# Pairing a minibinder with a glycine-rich strand of a DUF469 protein

A strand rich in glycine offers a binder backbone hydrogen bonds but few side chains to grip. This is the problem posed by the target, a DUF469 domain-containing protein from Gammaproteobacteria, where such a strand lies among hydrophobic patches and charged, mostly acidic, residues.

Target sequence: MKDNAKRNRRIRKKLRVDEFKELGFEVSWHFPQGTDDAKIDSVIDGLINDVIEVNGLGFAGGGDLEWEGIVCTQKIGQCTDEQRSAVKAYLEGHSLENVEVTELFDLWWG

Starting minibinder, 76 residues: MKKRKFYLILDGIKAVIEDQKEMEILKKNVDSDEIIRDFVVILYEANGVSEEDIDEKDLEKLSFLMKRVIKKLKNQ

In silico complex, binder last:
């Protein structure tokens, strides 16, 4: 049991399944036409510094006025609905257009 | 024409791609796992992490994230 359990746990962790499943979510939004670079940078810096990093989350995303991104955890883990809501609330609080935040999904296996 | 940026934030890595030539290379090569992986290694090295110290699963994760976002940006 102990040897079998260790082998199975190590394999589950390597494959990112069961208790090692990783959940993230996608985000997208538009800055209004005419938004300057300083405002864009301020909103993005706040997202990263005040929401993403504070919540132990990771982020991959980009754009100019139209943005796409994926939020995940910094380490093996699952984003929660509370974290999803925190990101959504931040974006909705900044006069952005077309804010979309998906349901949680399995980063590795869909 | 606005300058497109790409952020990659993971524990111990904080990278921003702002060079438009680099962004064009990424968009042109988004379907190449090798080129995307090499780009992520370059970002790790820019953050002071040598290639030999990179956890392979972290490298796969960042490569997947970059590829997925760059595809979306390319299709805008």
């Amino acid at each position: 049991m102990k040897d079998n359990a260790k082998r199975n746990r190590r394999i589950r962790k390597k494959l990112r399944v069961d208790e090692f499943k990783e959940l993230g979510f996608e985000v997208s939004w538009h800055f209004p036409q005419g938004t300057d670079d300083a405002k864009i940078d301020s909103v993005i810096d706040g997202l990263i510094n005040d929401v993403i990093e504070v919540n132990g989350l990771g982020f991959a995303g980009g754009g100019d006025l139209e943005w796409e991104g994926i939020v995940c955890t910094q380490k093996i883990g699952q984003c929660t609905d509370e974290q999803r809501s925190a990101v959504k609330a931040y974006l909705e609080g900044h006069s952005l257009e077309n804010v979309e935040v998906t349901e949680l999904f399995d980063l590795w296996w869909g | 024409m606005k300058k497109r940026k790409f952020y990659l934030i993971l524990d111990g890595i904080k990278a921003v791609i702002e060079d438009q030539k680099e962004m064009e290379i990424l968009k042109k090569n988004v379907d190449s796992d090798e080129i995307i992986r090499d780009f992520v290694v370059i970002l790790y090295e820019a953050n002071g992490v040598s290639e030999e110290d990179i956890d392979e699963k972290d490298l796969e994760k960042l490569s997947f994230l970059m590829k997925r976002v760059i595809k979306k940006l390319k299709n805008q």

The binder's first strand pairs with target F59, G61 and G63, while its third helix lies across the adjoining sheet and reaches target W108. All structures and outcomes here are computed, and none has been checked by experiment. Each trial is compared with the reference, the best design so far. Target residues are always labelled as such, and all others belong to the binder.

## The first strand and third helix

Trial 1 makes the third-helix substitutions L59I and L73I, and predicted affinity is essentially unchanged. Position 59 has no steady target contact either way. I73 still rests on target G62 but loses target E68, apparently at little cost. The starting design remains the reference.

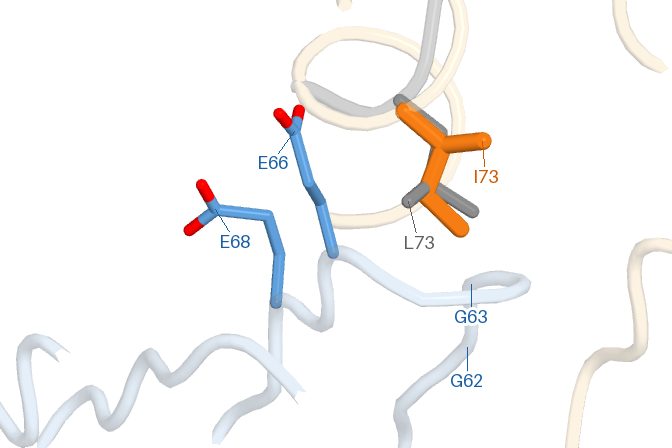
L73I near target G62 and E68, with the old side chain gray, the new one orange and target residues blue. Only one of the repeated predictions is pictured each time, with dashes for its possible hydrogen bonds; the discussion ignores those that don't recur across predictions.

Trial 2 combines I9N in the strand with F64L in the helix, and ranks better. N9 keeps the backbone pairing with target F59 and the packing on target I48, while its amide adds a hydrogen bond to target E53, which isoleucine cannot make. Position 64 shifts from target L107 to W108. Either change could explain the gain, and both enter the reference.

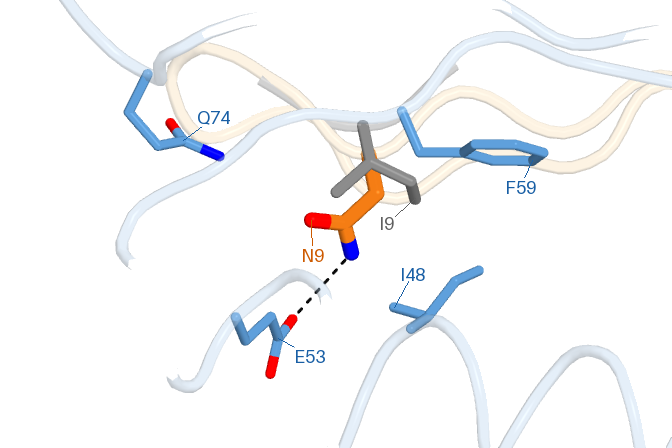
I9N beside target I48, E53 and F59.

Trial 3, N9T with L73V, gives a predicted loss. T9 bonds to the backbone of target F59 but no longer reaches target E53. The shorter V73 leaves target E68, and Q76 loses its hydrogen bond to target E66. The cost may arise at either end of the interface, and neither substitution is kept.

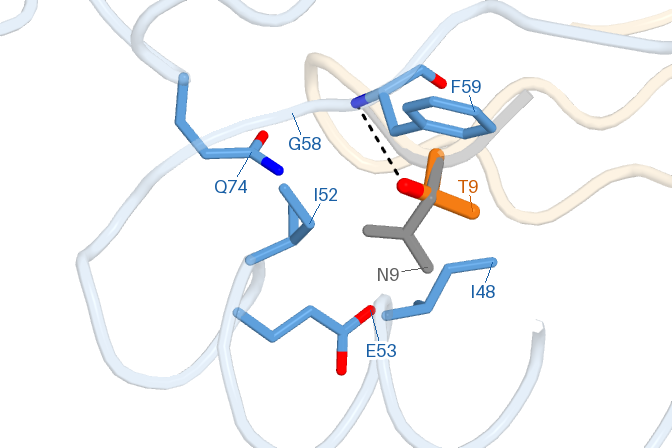
N9T among target I48, E53, F59 and Q74.

In trial 4, N9R and S63I leave the ranking about level, so the reference stands. R9 retains the strand pairing without bonding to target E53, and position 63 has no steady contact. The bond to target E53 thus looks dispensable, although a new salt bridge from E60 to target R16 may compensate.

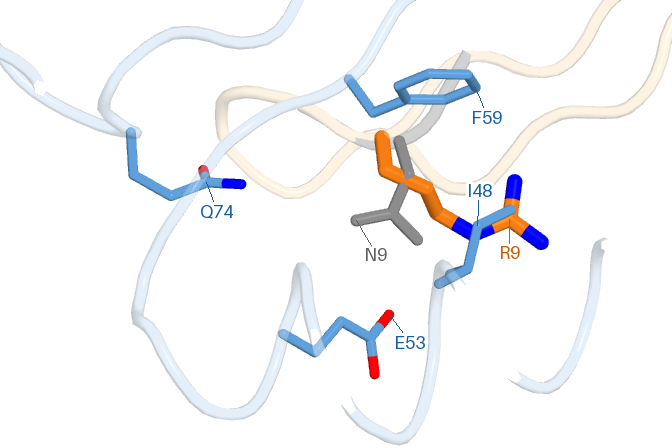
N9R with target I48, E53, F59 and Q74.

With the helix substitutions L64E and V69T in trial 5, predicted affinity decreases. E64 still lies against target W108, and T69 against target A60, G61 and I70, but K57 and E60 lose their packing on that tryptophan. Polar groups probably pay to shed water on these nonpolar surfaces. Both substitutions are discarded.

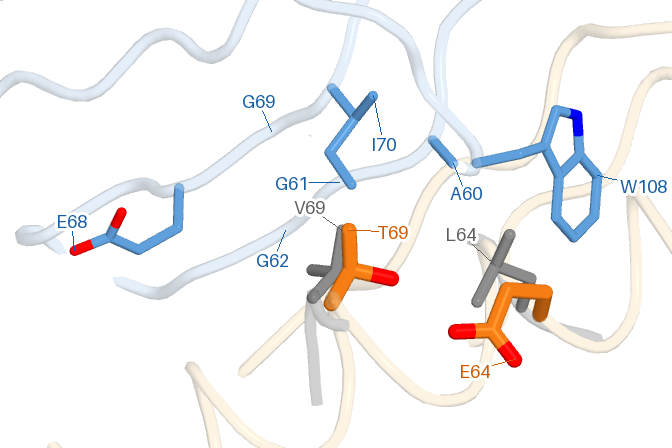
V69T and L64E with target A60, G61, I70 and W108.

## The flanks and the helix face

Trial 6 introduces R4F, in the loop before the strand, and K57G, in the third helix. The pair is expected to enhance affinity and is carried forward. F4 stays on target G63 but leaves target D64. G57 gives up packing on target R16 and W108 and forms a backbone hydrogen bond to that arginine, which also gains a salt bridge from E60. Removing a positive charge beside target R16 plausibly helps, though its effect is not isolated.

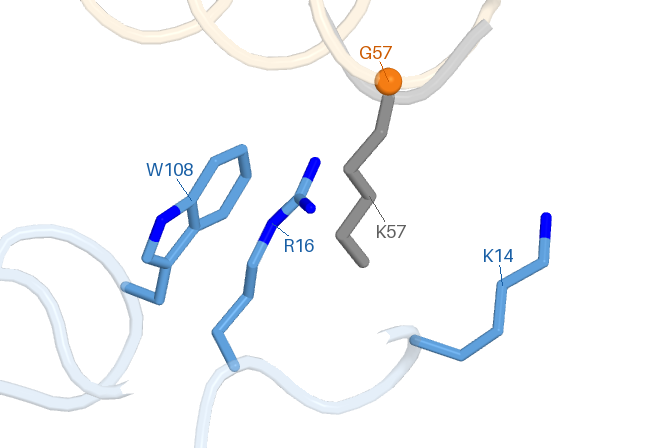
K57G near target K14, R16 and W108.

Trial 7 pairs E18L with L73I and ranks far worse. Loop position 18 makes no steady target contact, while I73 keeps target G62 and E68 but loses G63. These contacts hardly explain so large a fall. Since L73I was tolerated in trial 1, E18L may disturb the binder's own fold, or the newer reference may be less forgiving. Both are dropped.

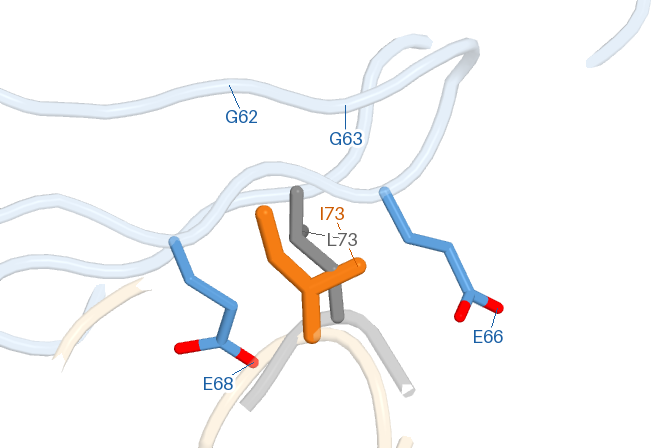
L73I with target G62, G63, E66 and E68.

L8F in the strand and Q76Y at the C-terminus make the design of trial 8 less likely to bind, by the model. F8 sits on target A60 as leucine did. Y76 trades a hydrogen bond to the backbone of target E66 for packing and a hydrogen bond with target E68. The contacts reveal no clear cause, and the reference is retained.

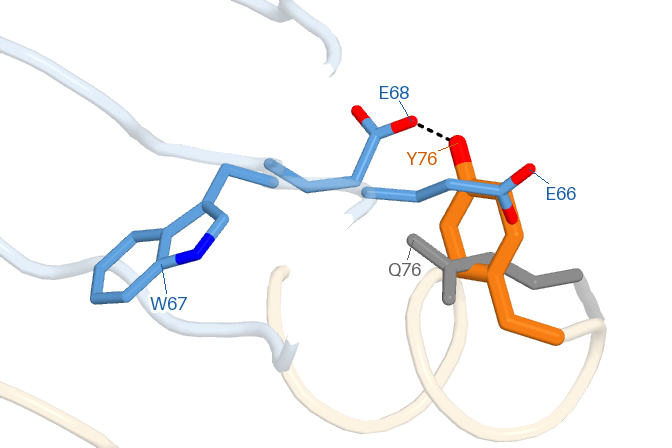
Q76Y beside target E66, W67 and E68.

Trial 9, K61E with V69S, brings a large predicted loss. K61 formed a salt bridge with target E22, bonded to the backbone of target T73 and packed on target C72 and W108. Glutamate forfeits all this and places like charges together. The small, polar S69 retains only target A60, and nearby L65 loses target I70. Both substitutions probably harm the helix face, and neither is kept.

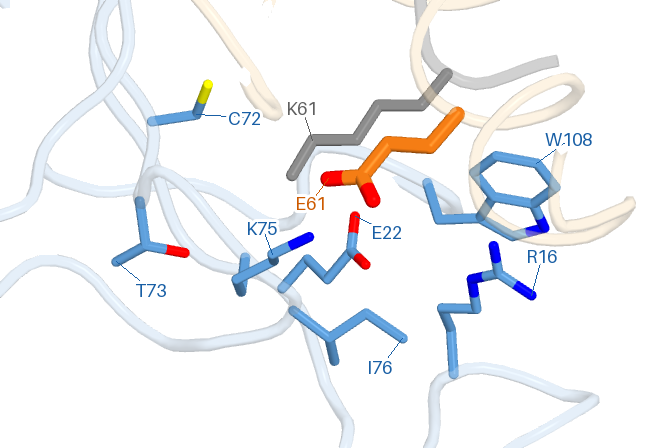
K61E near target E22, C72, T73 and W108.

## Along the paired strand

In trial 10, Y7L in the strand and K27M in the first helix increase predicted affinity, and both join the reference. L7 keeps its backbone bond to target G61 and its packing on target I48 and F59, but releases target I44 and W67. K5 now lies against that tryptophan, and the backbone of K3 bonds to target D64. A smaller residue may let the strand settle, although position 27, with no steady target contact, could contribute indirectly.

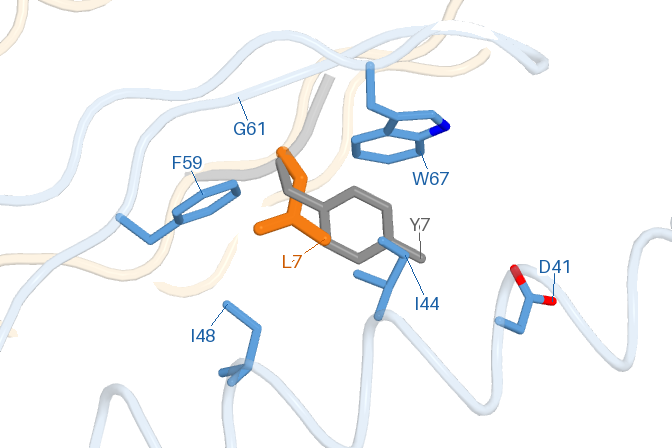
Y7L among target I44, I48, F59 and W67.

Trial 11 tests L8F with N9F and yields no clear predicted change. F8 remains on target A60. F9 spreads over target I48, I52 and E53, perhaps offsetting the lost hydrogen bond, and keeps the backbone pairing. The reference holds, and the tolerance of F8 here casts some suspicion on Q76Y in trial 8.

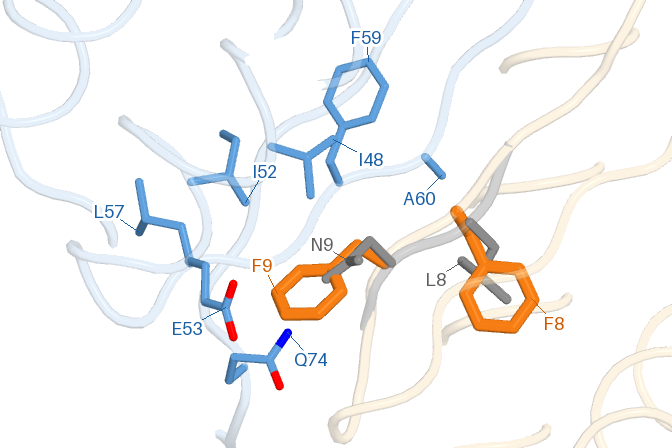
N9F and L8F with target I48, I52, E53 and A60.

D11M, just past the strand, and E60L, in the helix, rank much like the reference in trial 12 and are not adopted. They remove salt bridges to target K75 and R16, respectively, while preserving the backbone bond to target Q74 and the packing on target W108. Neither ion pair appears essential, perhaps because water competes for these charges.

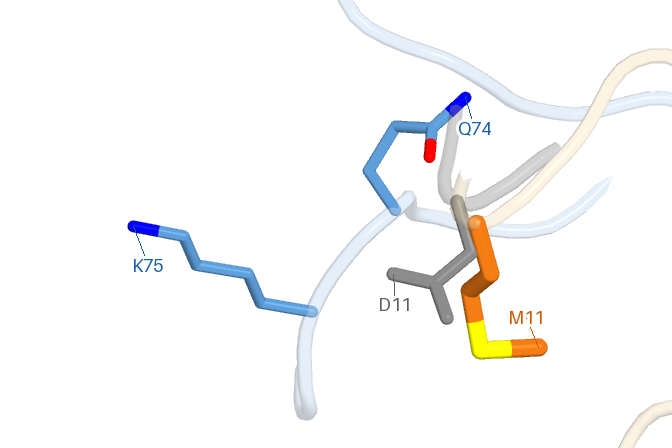
D11M beside target Q74 and K75.

## The two ends of the chain

Trial 13, M1L with K72R, leaves predicted affinity steady and the reference in place. The N-terminal residue only grazes target D64 in either form. In the helix, R72 preserves the salt bridge to target E26 and adds another to target E68, suggesting that either basic residue serves this acidic patch.

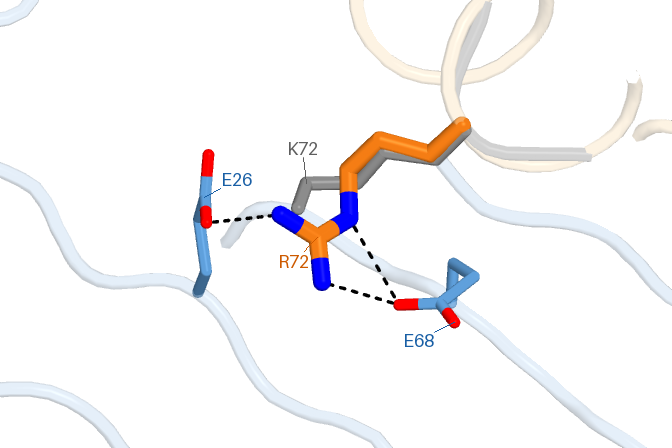
K72R with target E26 and E68.

Trial 14 places K5E and F6L at the start of the strand, a combination expected to reduce affinity. E5 still pairs with the backbone of target G63, but the salt bridge to target D41 gives way to an encounter of like charges. Position 6 only brushes the target before and after, so the charge reversal is the likelier cause. Both are rejected.

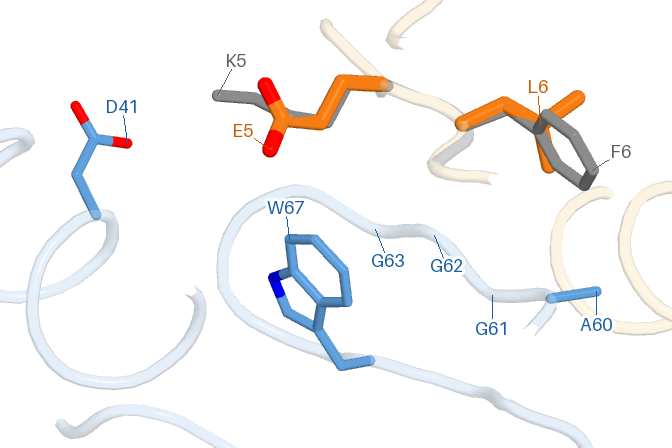
K5E and F6L with target D41, G61, G62 and G63.

## Side chains around the strand and target W108

With L10Q and D11Q, trial 15 ranks about the same, and the reference continues. Q10 exchanges packing on target G58, C72 and Q74 for a hydrogen bond to the backbone of target T73. Q11 loses the salt bridge to target K75 but keeps its backbone bond to target Q74. This end of the strand seems to accept neutral polar groups.

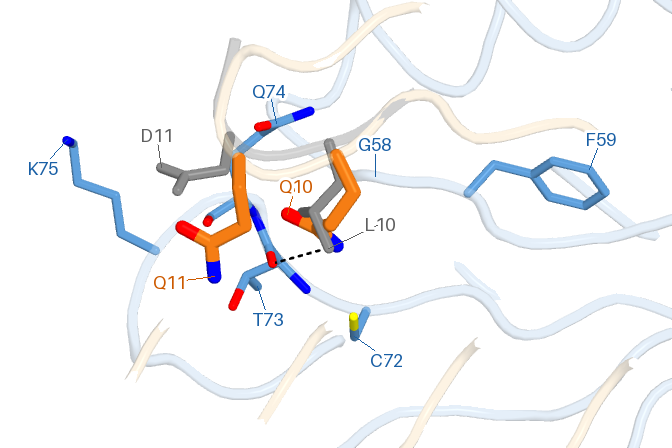
L10Q and D11Q near target G58, T73, Q74 and K75.

Trial 16, L10N with E60Q, shows neither a predicted gain nor a loss and is set aside. N10 touches only target G58, and D11 loses its bond to target Q74. Q60 stays on target W108 without the salt bridge to target R16, again suggesting that this charge is optional.

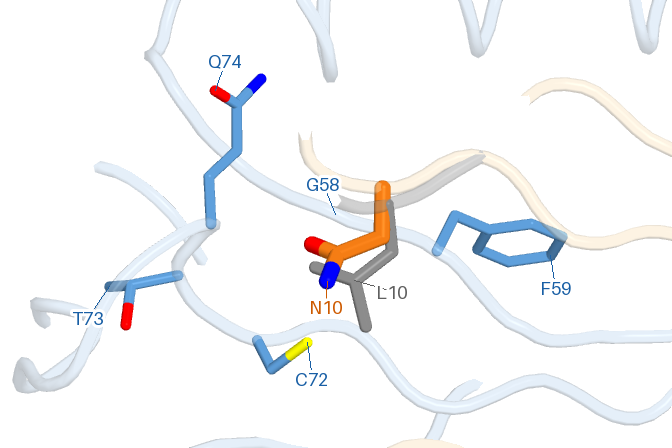
L10N with target G58, C72 and Q74.

M1K and L7N, in trial 17, make little difference to predicted affinity and are not retained. K1 scarcely meets target D64. N7 gives up packing on target I48 and F59 yet maintains the backbone bond to target G61, which may matter more here than hydrophobic bulk.

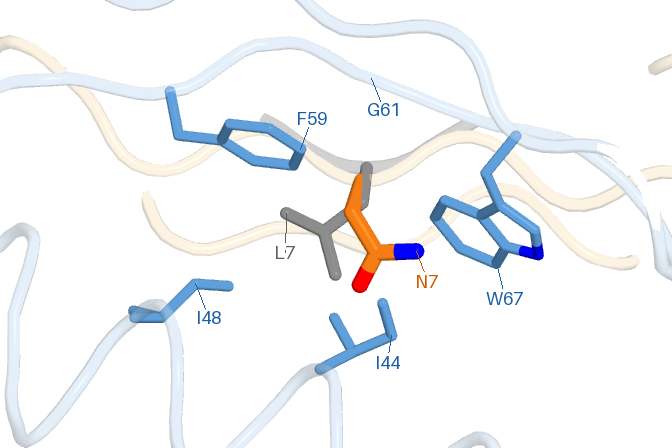
L7N among target I48, F59 and G61.

Trial 18 makes F4H and L8M, and the design is about as likely to bind, by the model. H4 covers target G63 as phenylalanine did, while M8 only skims target F59 and A60. Neither position appears to demand one particular side chain, and the reference is unchanged.

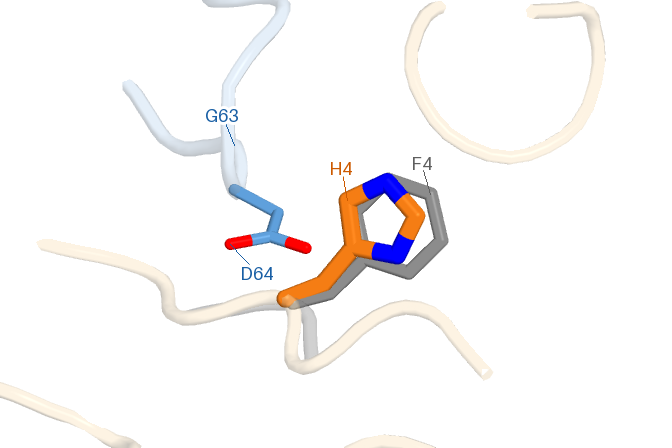
F4H beside target G63 and D64.

In trial 19, K3H and L64M rank level with the reference and are left out. H3 keeps the bond to target D64, which is made through the backbone and so needs no lysine. M64 touches both target L107 and W108, consistent with a patch that accepts different nonpolar shapes.

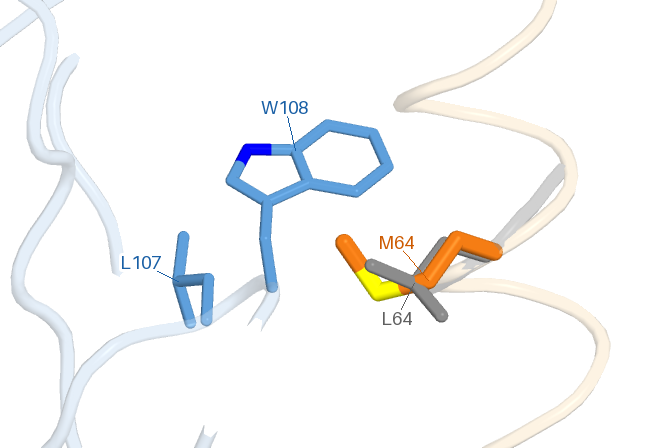
L64M against target L107 and W108.

## What the site asks of a binder

The best design is that of trial 10, carrying R4F, Y7L, I9N, K27M, K57G and F64L. It ranks far better than the start, and its interface is predicted with confidence.

Final sequence: MKKFKFLLNLDGIKAVIEDQKEMEILMKNVDSDEIIRDFVVILYEANGVSEEDIDEGDLEKLSLLMKRVIKKLKNQ

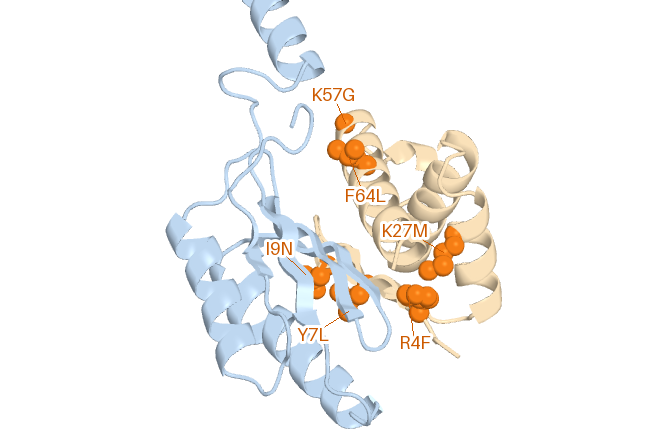
The final complex, with the target pale blue, the binder pale orange and side chains that differ from the start as orange spheres.

The predictions favor a strand whose positions 5, 7 and 9 pair with the backbone of target G63, G61 and F59. Leucine at 7 and asparagine at 9 accompany gains, but side chains from 7 to 11 are fairly permissive. Charge appears more important, with lysine favored at 5 for target D41 and at 61 for target E22. Basic residues at 68 and 72 face target E26.

On the helix, the predictions favor nonpolar residues at 64 for target W108 and at 65 and 69 for target A60 and I70, with leucine at 73 over the glycines and glycine at 57 beside target R16. They argue against acids at 5, 61 and 64 and small polar residues at 69, and suggest caution in replacing E18 or Q76. Because every trial changes a pair of residues, these individual preferences remain inferences.